The surface this binder covers is a patchwork. One target helix offers Leu77, Leu79, His80, Ile81 and Leu84, with Pro83 among them. Beside it run strands that include Tyr74 to Ser76 and Asp88 to Ser96, and Glu44 to Leu47 lie near a second helix bearing Arg35, Ala38 and Lys39. Greasy patches therefore sit close to charged ones. The target is PilO, a pilus assembly protein encoded by an IncI1 plasmid, from Salmonella enterica. The binder is a 67-residue miniprotein.

Everything here is computed: each verdict rests on how a structure prediction model rates the interface, not on a laboratory measurement.

Target sequence: MEKLHNIHVVDHEKVHYVAGLNWQVIETQSARRSRKQAKAEGAEHYLVWRQPDTVLLGMTVLSAFQETRERQAYRSLALHILPLLPKDGYAVIPLSESTLWFVATLGGQLSPLSDIVGSGEQIKKAIDGSGEQIKKAKPSMSLSR
Starting binder sequence: MKAFIIIIRPGDNVTLEDIFLAYLLYNYGLEDEPEDSPEYQKLKKRAQEFIEYEKNNPGGRIFFLNE

Here is the predicted structure of the unmutated complex.
Amino acid sequence: MEKLHNIHVVDHEKVHYVAGLNWQVIETQSARRSRKQAKAEGAEHYLVWRQPDTVLLGMTVLSAFQETRERQAYRSLALHILPLLPKDGYAVIPLSESTLWFVATLGGQLSPLSDIVGSGEQIKKAIDGSGEQIKKAKPSMSLSR
Amino acid sequence: MKAFIIIIRPGDNVTLEDIFLAYLLYNYGLEDEPEDSPEYQKLKKRAQEFIEYEKNNPGGRIFFLNE
Repeated sequence: MEKLHNIHVVDHEKVHYVAGLNWQVIETQSARRSRKQAKAEGAEHYLVWRQPDTVLLGMTVLSAFQETRERQAYRSLALHILPLLPKDGYAVIPLSESTLWFVATLGGQLSPLSDIVGSGEQIKKAIDGSGEQIKKAKPSMSLSR
Repeated sequence: MKAFIIIIRPGDNVTLEDIFLAYLLYNYGLEDEPEDSPEYQKLKKRAQEFIEYEKNNPGGRIFFLNE
């Protein structure tokens, strides 16, 4: 019913940074409730990210062959690069020759309509679907950084 | 609104350093800077330092549902 996003993984040492999580805005809730909600969406993996205005549930499926994951860590790539992103805006980042990654912020917070991995056509749809506010946001970039 | 499209040379294995460096190069207007220049190498070193700093302040860990 729900379709989870395709993912792309960027490895650094023993940490796997995952681009392409599905995000939902949720109320503050217990970890058990969040796990049940993620399972109902067909996810195998989740995280909860608290922001000033919202709480996000991130959801994904990592390969079924990753049964021995005790020695490896998985983290959200979007949340990992969030400090570099403009406060209001978006980036389209080529992760490979055929794969683009759309990530957006509003008020310094991750947009739950972003973090999408796909072709140029899929990314264009995602940007269009992210609404007028993201398209009109003008990030302030400091060249002294 | 300005879109930030970070250009990373096509390759089989884009790394965290590649992403951070590409952003830094874009942010300083040095997208065309040669890899062997002092300016490029300085930003490359800053990208490495930033990645190391972010490792010590982890957020966004993904959990398995059965954990």

The starting binder is the first incumbent. The model does not place it dependably on the target, so its contacts cannot be read.

Trial 1: F4G + F50W

What happens when Phe4, in the binder's first strand, loses its side chain while Phe50, in its second helix, becomes a larger aromatic? What either phenylalanine touches beforehand is unknown.

Predicted affinity is essentially unchanged, and the incumbent stays. The variant has no dependable placement either, so the contacts offer no explanation.

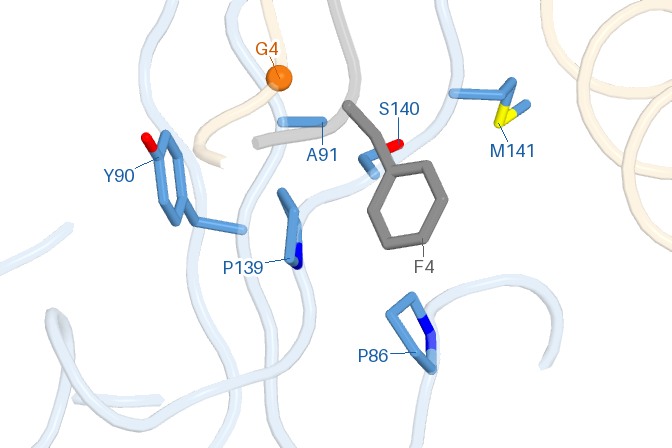
Close-up of F4G, with the old side chain in gray, the new residue in orange and target residues, including Tyr90 and Ala91, in blue. Throughout, dashed lines are the polar contacts of just the one model drawn; the text goes by what most predictions agree on, which may be fewer bonds.

Trial 2: N13K

Does a positive charge help at binder position 13, in a loop? Asn13 is polar but neutral, and its surroundings in the complex are unresolved.

The mutation makes no real difference to predicted binding, so the incumbent is kept. Lys13 has no reliable placement, and the reason remains open.

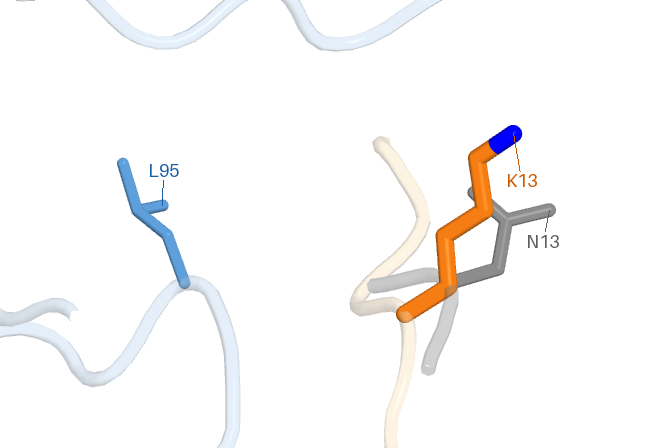
Close-up of N13K beside the target's Leu95.

Trial 3: I19S + P58A + G60P

Three binder positions change together: Ile19 in the first helix becomes small and polar, Pro58 in a loop becomes alanine, and Gly60 in the same loop becomes proline. How does the set fare, given that none of the old contacts is known?

Predicted binding is weaker, and the incumbent stays. The pose is still unreliable, so the loss cannot be assigned to any one of the three.

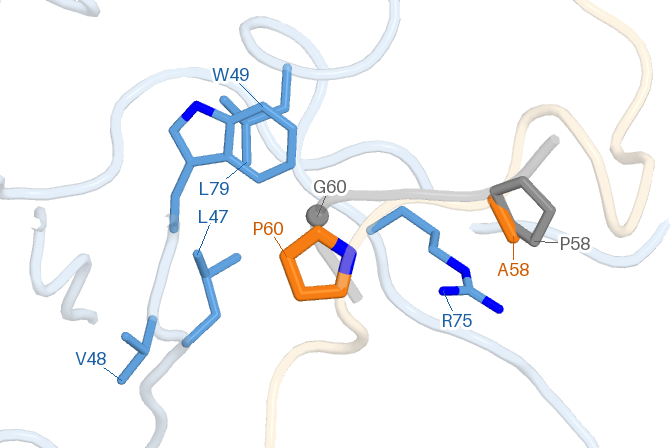
Close-up of G60P and P58A, with target residues including Trp49, Arg75 and Leu79.

Trial 4: P58E

Position 58 returns, now alone. What does a negative charge do where the incumbent has Pro58, a residue with no charge and no known partner?

Predicted affinity increases, and P58E is carried forward. The model now places the residue: Glu58 forms a salt bridge with the target's Arg75. Opposite charges attract, which probably accounts for the gain, and no other mutation shares the credit.

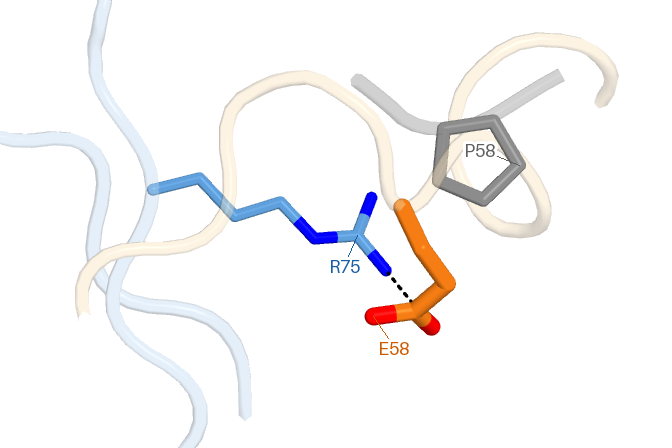
Close-up of P58E and the target's Arg75.

Trial 5: I8M + E54Y

In the incumbent, Ile8 lies in a loop against the target's Pro94, and Glu54 in the second helix uses its backbone to hydrogen-bond Arg75. Can a more flexible nonpolar residue at 8 and an aromatic one at 54 do better?

The pair ranks level with the incumbent, which stays. Met8 still rests on Pro94, while Tyr54 gives up the bond to Arg75 and lies against Pro83. Elsewhere, Leu16 reaches His80 and Tyr23 hydrogen-bonds the backbone of Leu84, but Tyr26 loses Met141. Gains and losses may roughly cancel.

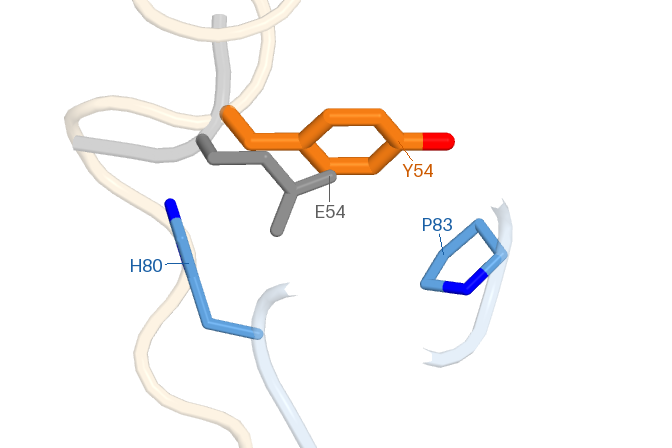
Close-up of E54Y with the target's His80 and Pro83.

Trial 6: E31F + I51E

Here a loop charge becomes greasy and a helix residue becomes charged. Glu31 has no lasting contact with the target; Ile51, in the second helix, sits against His12. Is the exchange worthwhile?

The variant is predicted to bind worse, and the incumbent stays. Neither new residue is placed with confidence. Replacing nonpolar Ile51 with a charge may cost the contact with His12, but E31F changes at the same time, so the cause is not isolated.

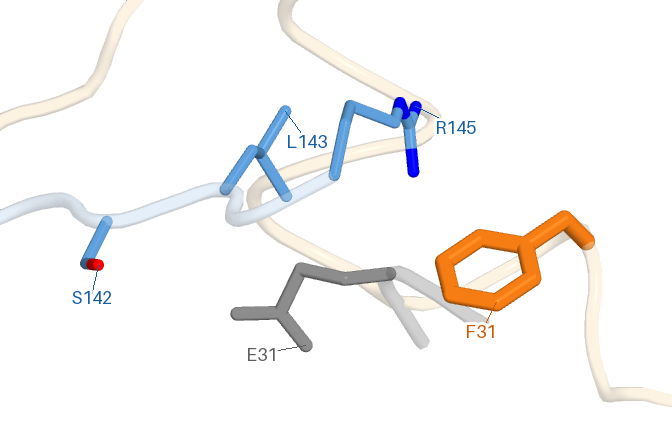
Close-up of E31F, the variant laid onto the earlier design's pose, near the target's Ser142, Leu143 and Arg145.

Trial 7: A3K + G59I

Two small binder residues grow. Ala3, in the first strand, only grazes Tyr90, and Gly59, in the loop after the second helix, only grazes Trp49. Do longer side chains find more to hold?

Predicted binding is stronger, and both mutations join the incumbent. Lys3 now lies against Tyr90, while Ile59 makes light contact with Arg75, Leu79 and His80. Lys55 also settles on Val15. Against that, the backbones of Glu54 and Asn57 lose their hydrogen bonds to Arg75. Greater side-chain reach is a likely benefit, though the two mutations cannot be separated.

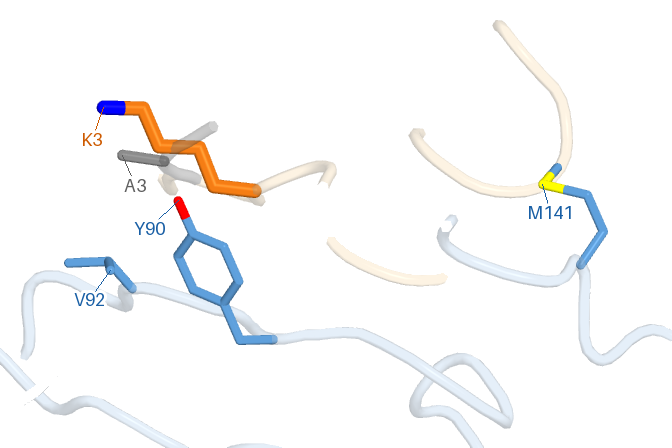
Close-up of A3K with the target's Tyr90, Val92 and Met141.

Trial 8: R46D + L65Q

Arg46, in the second helix, has no steady partner on the target. Leu65, near the binder's tail, rests on Arg35, Ala38, Lys39, Glu44 and Tyr46, and its backbone pairs with that of Glu44. What follows if 46 flips its charge and 65 turns polar?

Predicted affinity falls sharply, and the incumbent stays. Asp46 still has no steady contact. Gln65 keeps the backbone pairing and adds a side-chain hydrogen bond to the backbone of Arg35, but loses Ala38 and Tyr46. Exchanging a nonpolar side chain for a polar one may be the cost, although R46D could contribute.

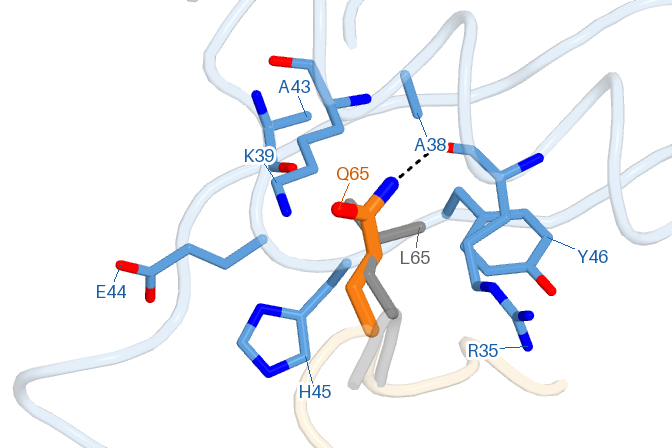
Close-up of L65Q among target residues including Arg35, Ala38, Glu44 and Tyr46.

Trial 9: K2R + K55R

Does it matter which positive residue is used? Lys2, near the start of the chain, brushes Tyr90 and Ala137. Lys55, in the second helix, makes a salt bridge with Glu13, lies on Val15 and bonds Arg75 through its backbone.

Predicted binding comes out about equal, so the incumbent remains. Arg2 has no steady contact; Arg55 still touches Glu13 and Val15 and keeps the backbone bond, though the salt bridge is no longer seen. Both swaps preserve charge, which plausibly explains the small effect.

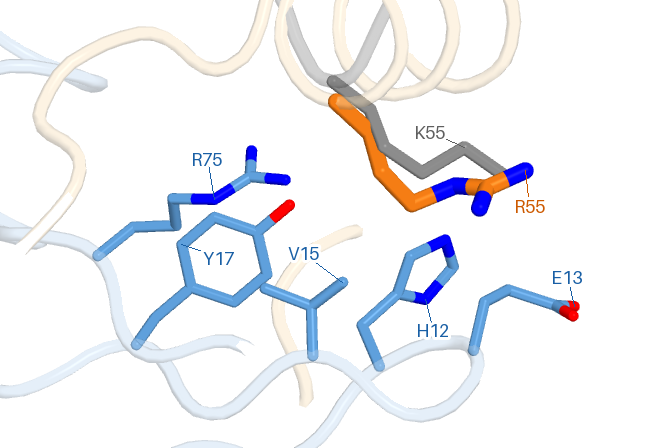
Close-up of K55R with target residues including Glu13, Val15 and Arg75.

Trial 10: F4E

Phe4, in the first strand, packs against the target's Ala91. What if this large aromatic becomes a negative charge, with nothing else altered?

The variant is predicted to bind better and becomes the incumbent. Glu4 itself only grazes Tyr90 and Ser140, while Ile7 gains Ser142 and Ala22 gains Leu143. The credit belongs to F4E, but these modest contacts do not clearly explain it.

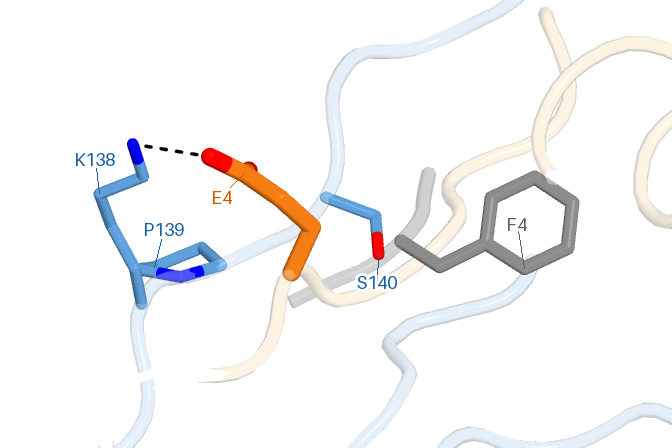
Close-up of F4E, the old binder laid onto the new pose, near the target's Lys138, Pro139 and Ser140.

Trial 11: D12K + L65K

Asp12, in a loop, sits near Glu97, a charge of the same sign. Leu65 still covers Arg35, Ala38, Lys39, Glu44 and Tyr46. Does lysine suit both places?

Predicted affinity decreases, and the incumbent stays. Lys12 removes the like-charge pairing and lightly touches Leu95, Ser96 and Glu97. Lys65 keeps its backbone pairing with Glu44 and adds a backbone bond to Arg35, yet its side chain packs only on Glu44. Losing nonpolar cover at 65 may outweigh any relief at 12, but the trial does not separate them.

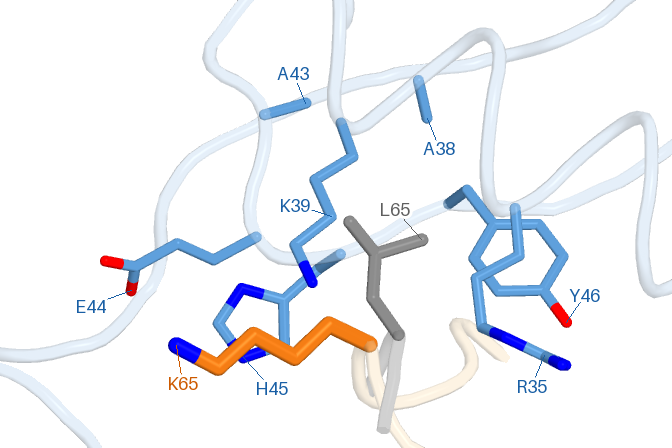
Close-up of L65K among target residues including Arg35, Lys39, Glu44 and Tyr46.

Trial 12: Y23L + K55E

Tyr23, in the first helix, packs on Leu84, Leu85 and Ile93. Lys55 has its salt bridge with Glu13, its contact with Val15 and its backbone bond to Arg75. What if the first loses its aromatic ring and the second reverses its charge?

Predicted binding is stronger, and the incumbent now carries both mutations. Leu23 packs on Ile81 and Leu84, and neighboring Leu24 also reaches Leu84. Glu55 gives up the salt bridge but hydrogen-bonds His12 and Tyr17, keeping Val15 and the backbone bond. Those new polar partners may help, as may the nonpolar match at 23; the shares are unknown.

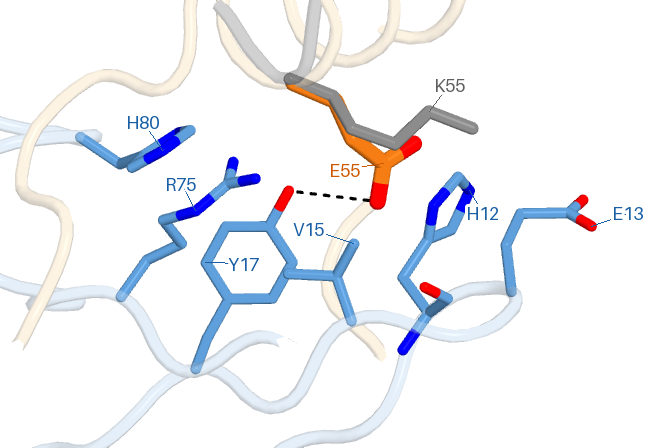
Close-up of K55E with target residues including His12, Glu13 and Tyr17.

Trial 13: K2F

Lys2 merely brushes Tyr90. Would an aromatic side chain anchor this end of the binder more firmly?

No appreciable change is predicted, and the incumbent stays. Phe2 only skims Asp88. With so little contact before or after, position 2 probably has little influence.

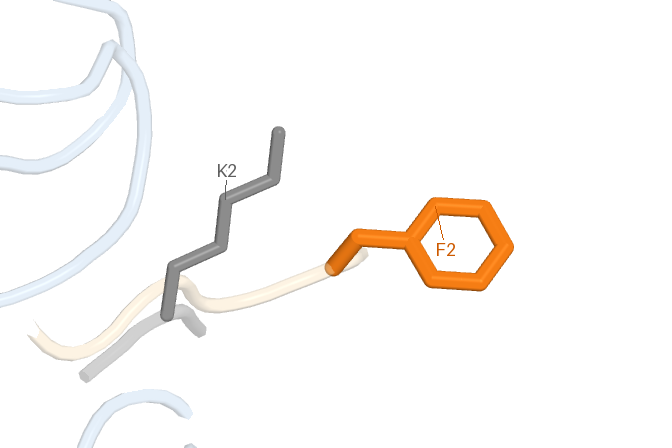
Close-up of K2F, the old binder laid onto the new pose, with no target residue near enough to be drawn.

Trial 14: I5L + P10K + G60V

Ile5, in the first strand, grazes Val92; Pro10, in a loop, has no steady contact; Gly60 pairs backbone to backbone with Ser76. Can these positions take a reshaped nonpolar residue, a charge and a bulkier residue, respectively?

Predicted binding is much weaker, so the incumbent is retained. The whole pose shifts. Leu5 still grazes Val92 and Lys10 touches nothing steadily, but Val60 loses the pairing with Ser76, and Glu54, Glu55 and Glu58 lose contacts with His80, Val15 and Arg75. Added bulk at 60 is a plausible cause, not an isolated one.

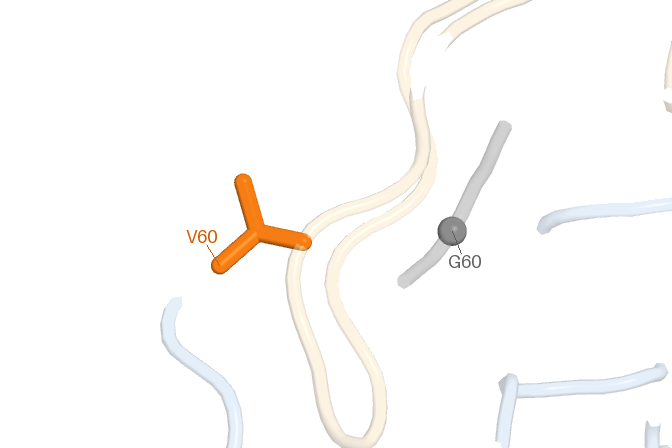
Close-up of G60V, the old binder laid onto the new pose, with no target residue near enough to be drawn.

Trial 15: R9I + V14P + E67Q

Arg9, in a loop, and Glu67, at the tail, have no steady contacts. Val14, also in a loop, packs on Leu95 and pairs with its backbone. What do a greasy residue at 9, proline at 14 and a neutral one at 67 bring?

Predicted affinity rises, and all three mutations are carried forward. Ile9 lightly meets Ile93 and Pro94; Pro14 keeps its packing on Leu95 but not the backbone pairing; Gln67 remains without a steady contact. Lys3 and Ile5 now pair with the backbone of Tyr90, and Ile7 with that of Val92, while Ile19 leaves Ile93. A nonpolar match at 9 may contribute, but no single mutation earns the credit.

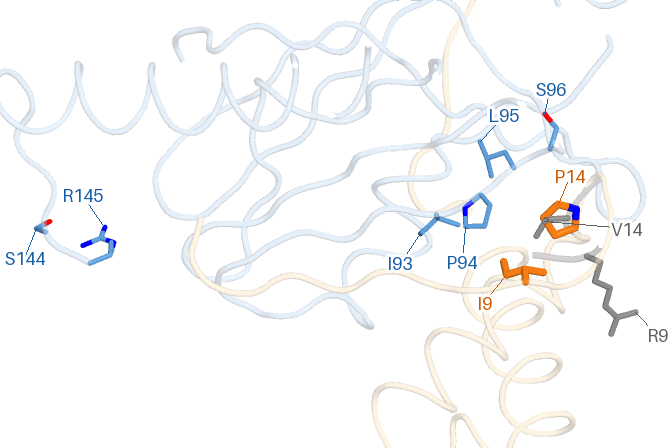
Close-up of V14P and R9I with target residues including Ile93, Pro94 and Leu95.

Trial 16: P14K + L65Q

Pro14 packs on Leu95, and Leu65 covers Arg35, Ala38, Lys39, Ala43, Glu44 and Tyr46. Can both become polar now that the rest of the interface has changed?

The variant is predicted to bind worse, and the incumbent stays. Lys14 still packs on Leu95. Gln65 hydrogen-bonds the backbones of Arg35 and Ala43 and keeps its pairing with Glu44, but no longer packs on Ala38 or Ala43; Met1 also leaves Tyr90. Polar bonds may not repay the lost nonpolar contact at 65, though P14K could share the blame.

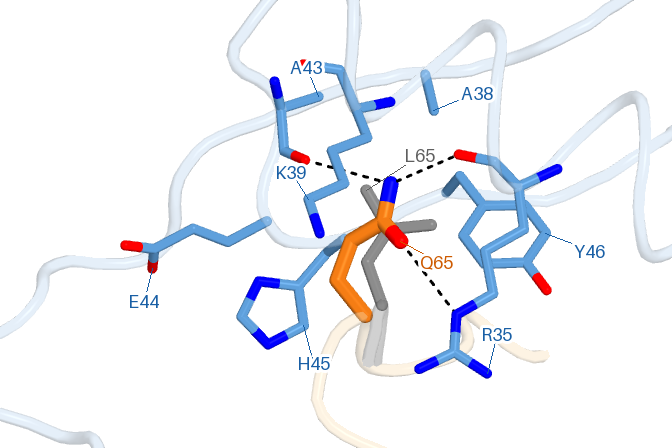
Close-up of L65Q among target residues including Arg35, Ala38, Ala43 and Glu44.

The best design overall is the incumbent from trial 15, predicted to bind far better than the starting binder.

Final binder sequence: MKKEIIIIIPGDNPTLEDIFLALLLYNYGLEDEPEDSPEYQKLKKRAQEFIEYEENNEIGRIFFLNQ

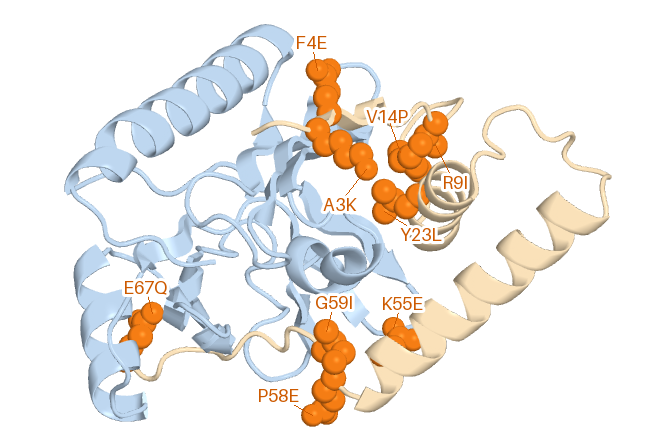
The whole final complex, target in pale blue and binder in pale orange, with side chains that differ from the start shown as orange spheres.

What this target wants from a binder

The predictions favor nonpolar side chains over the target's greasy helix: Phe20, Leu23, Leu24 and Phe50 of the binder gather around Ile81 and Leu84. Leu65 covers the patch from Arg35 to Tyr46. Glutamine twice and lysine once all accompany losses there, always beside another mutation, so keeping leucine is the favored choice, not a proven rule.

Charge pays where it finds a partner. Glu58 beside Arg75 has the clearest support, because P58E was tried alone. Glu55 suits His12 and Tyr17, but arrived with Y23L. Glu4 also has a trial to itself, and in the final model it hydrogen-bonds Tyr90, though the cause of its gain is less certain.

Backbone pairing matters too: Lys3, Ile5 and Ile7 line up with Tyr90 and Val92, and Gly60 with Ser76. Proline and valine at 60 both appear in losing sets, so a small residue there looks prudent. Position 2 seems tolerant. Asp12 still sits near Glu97, and since D12K was tried only alongside L65K, whether to change it remains an open question.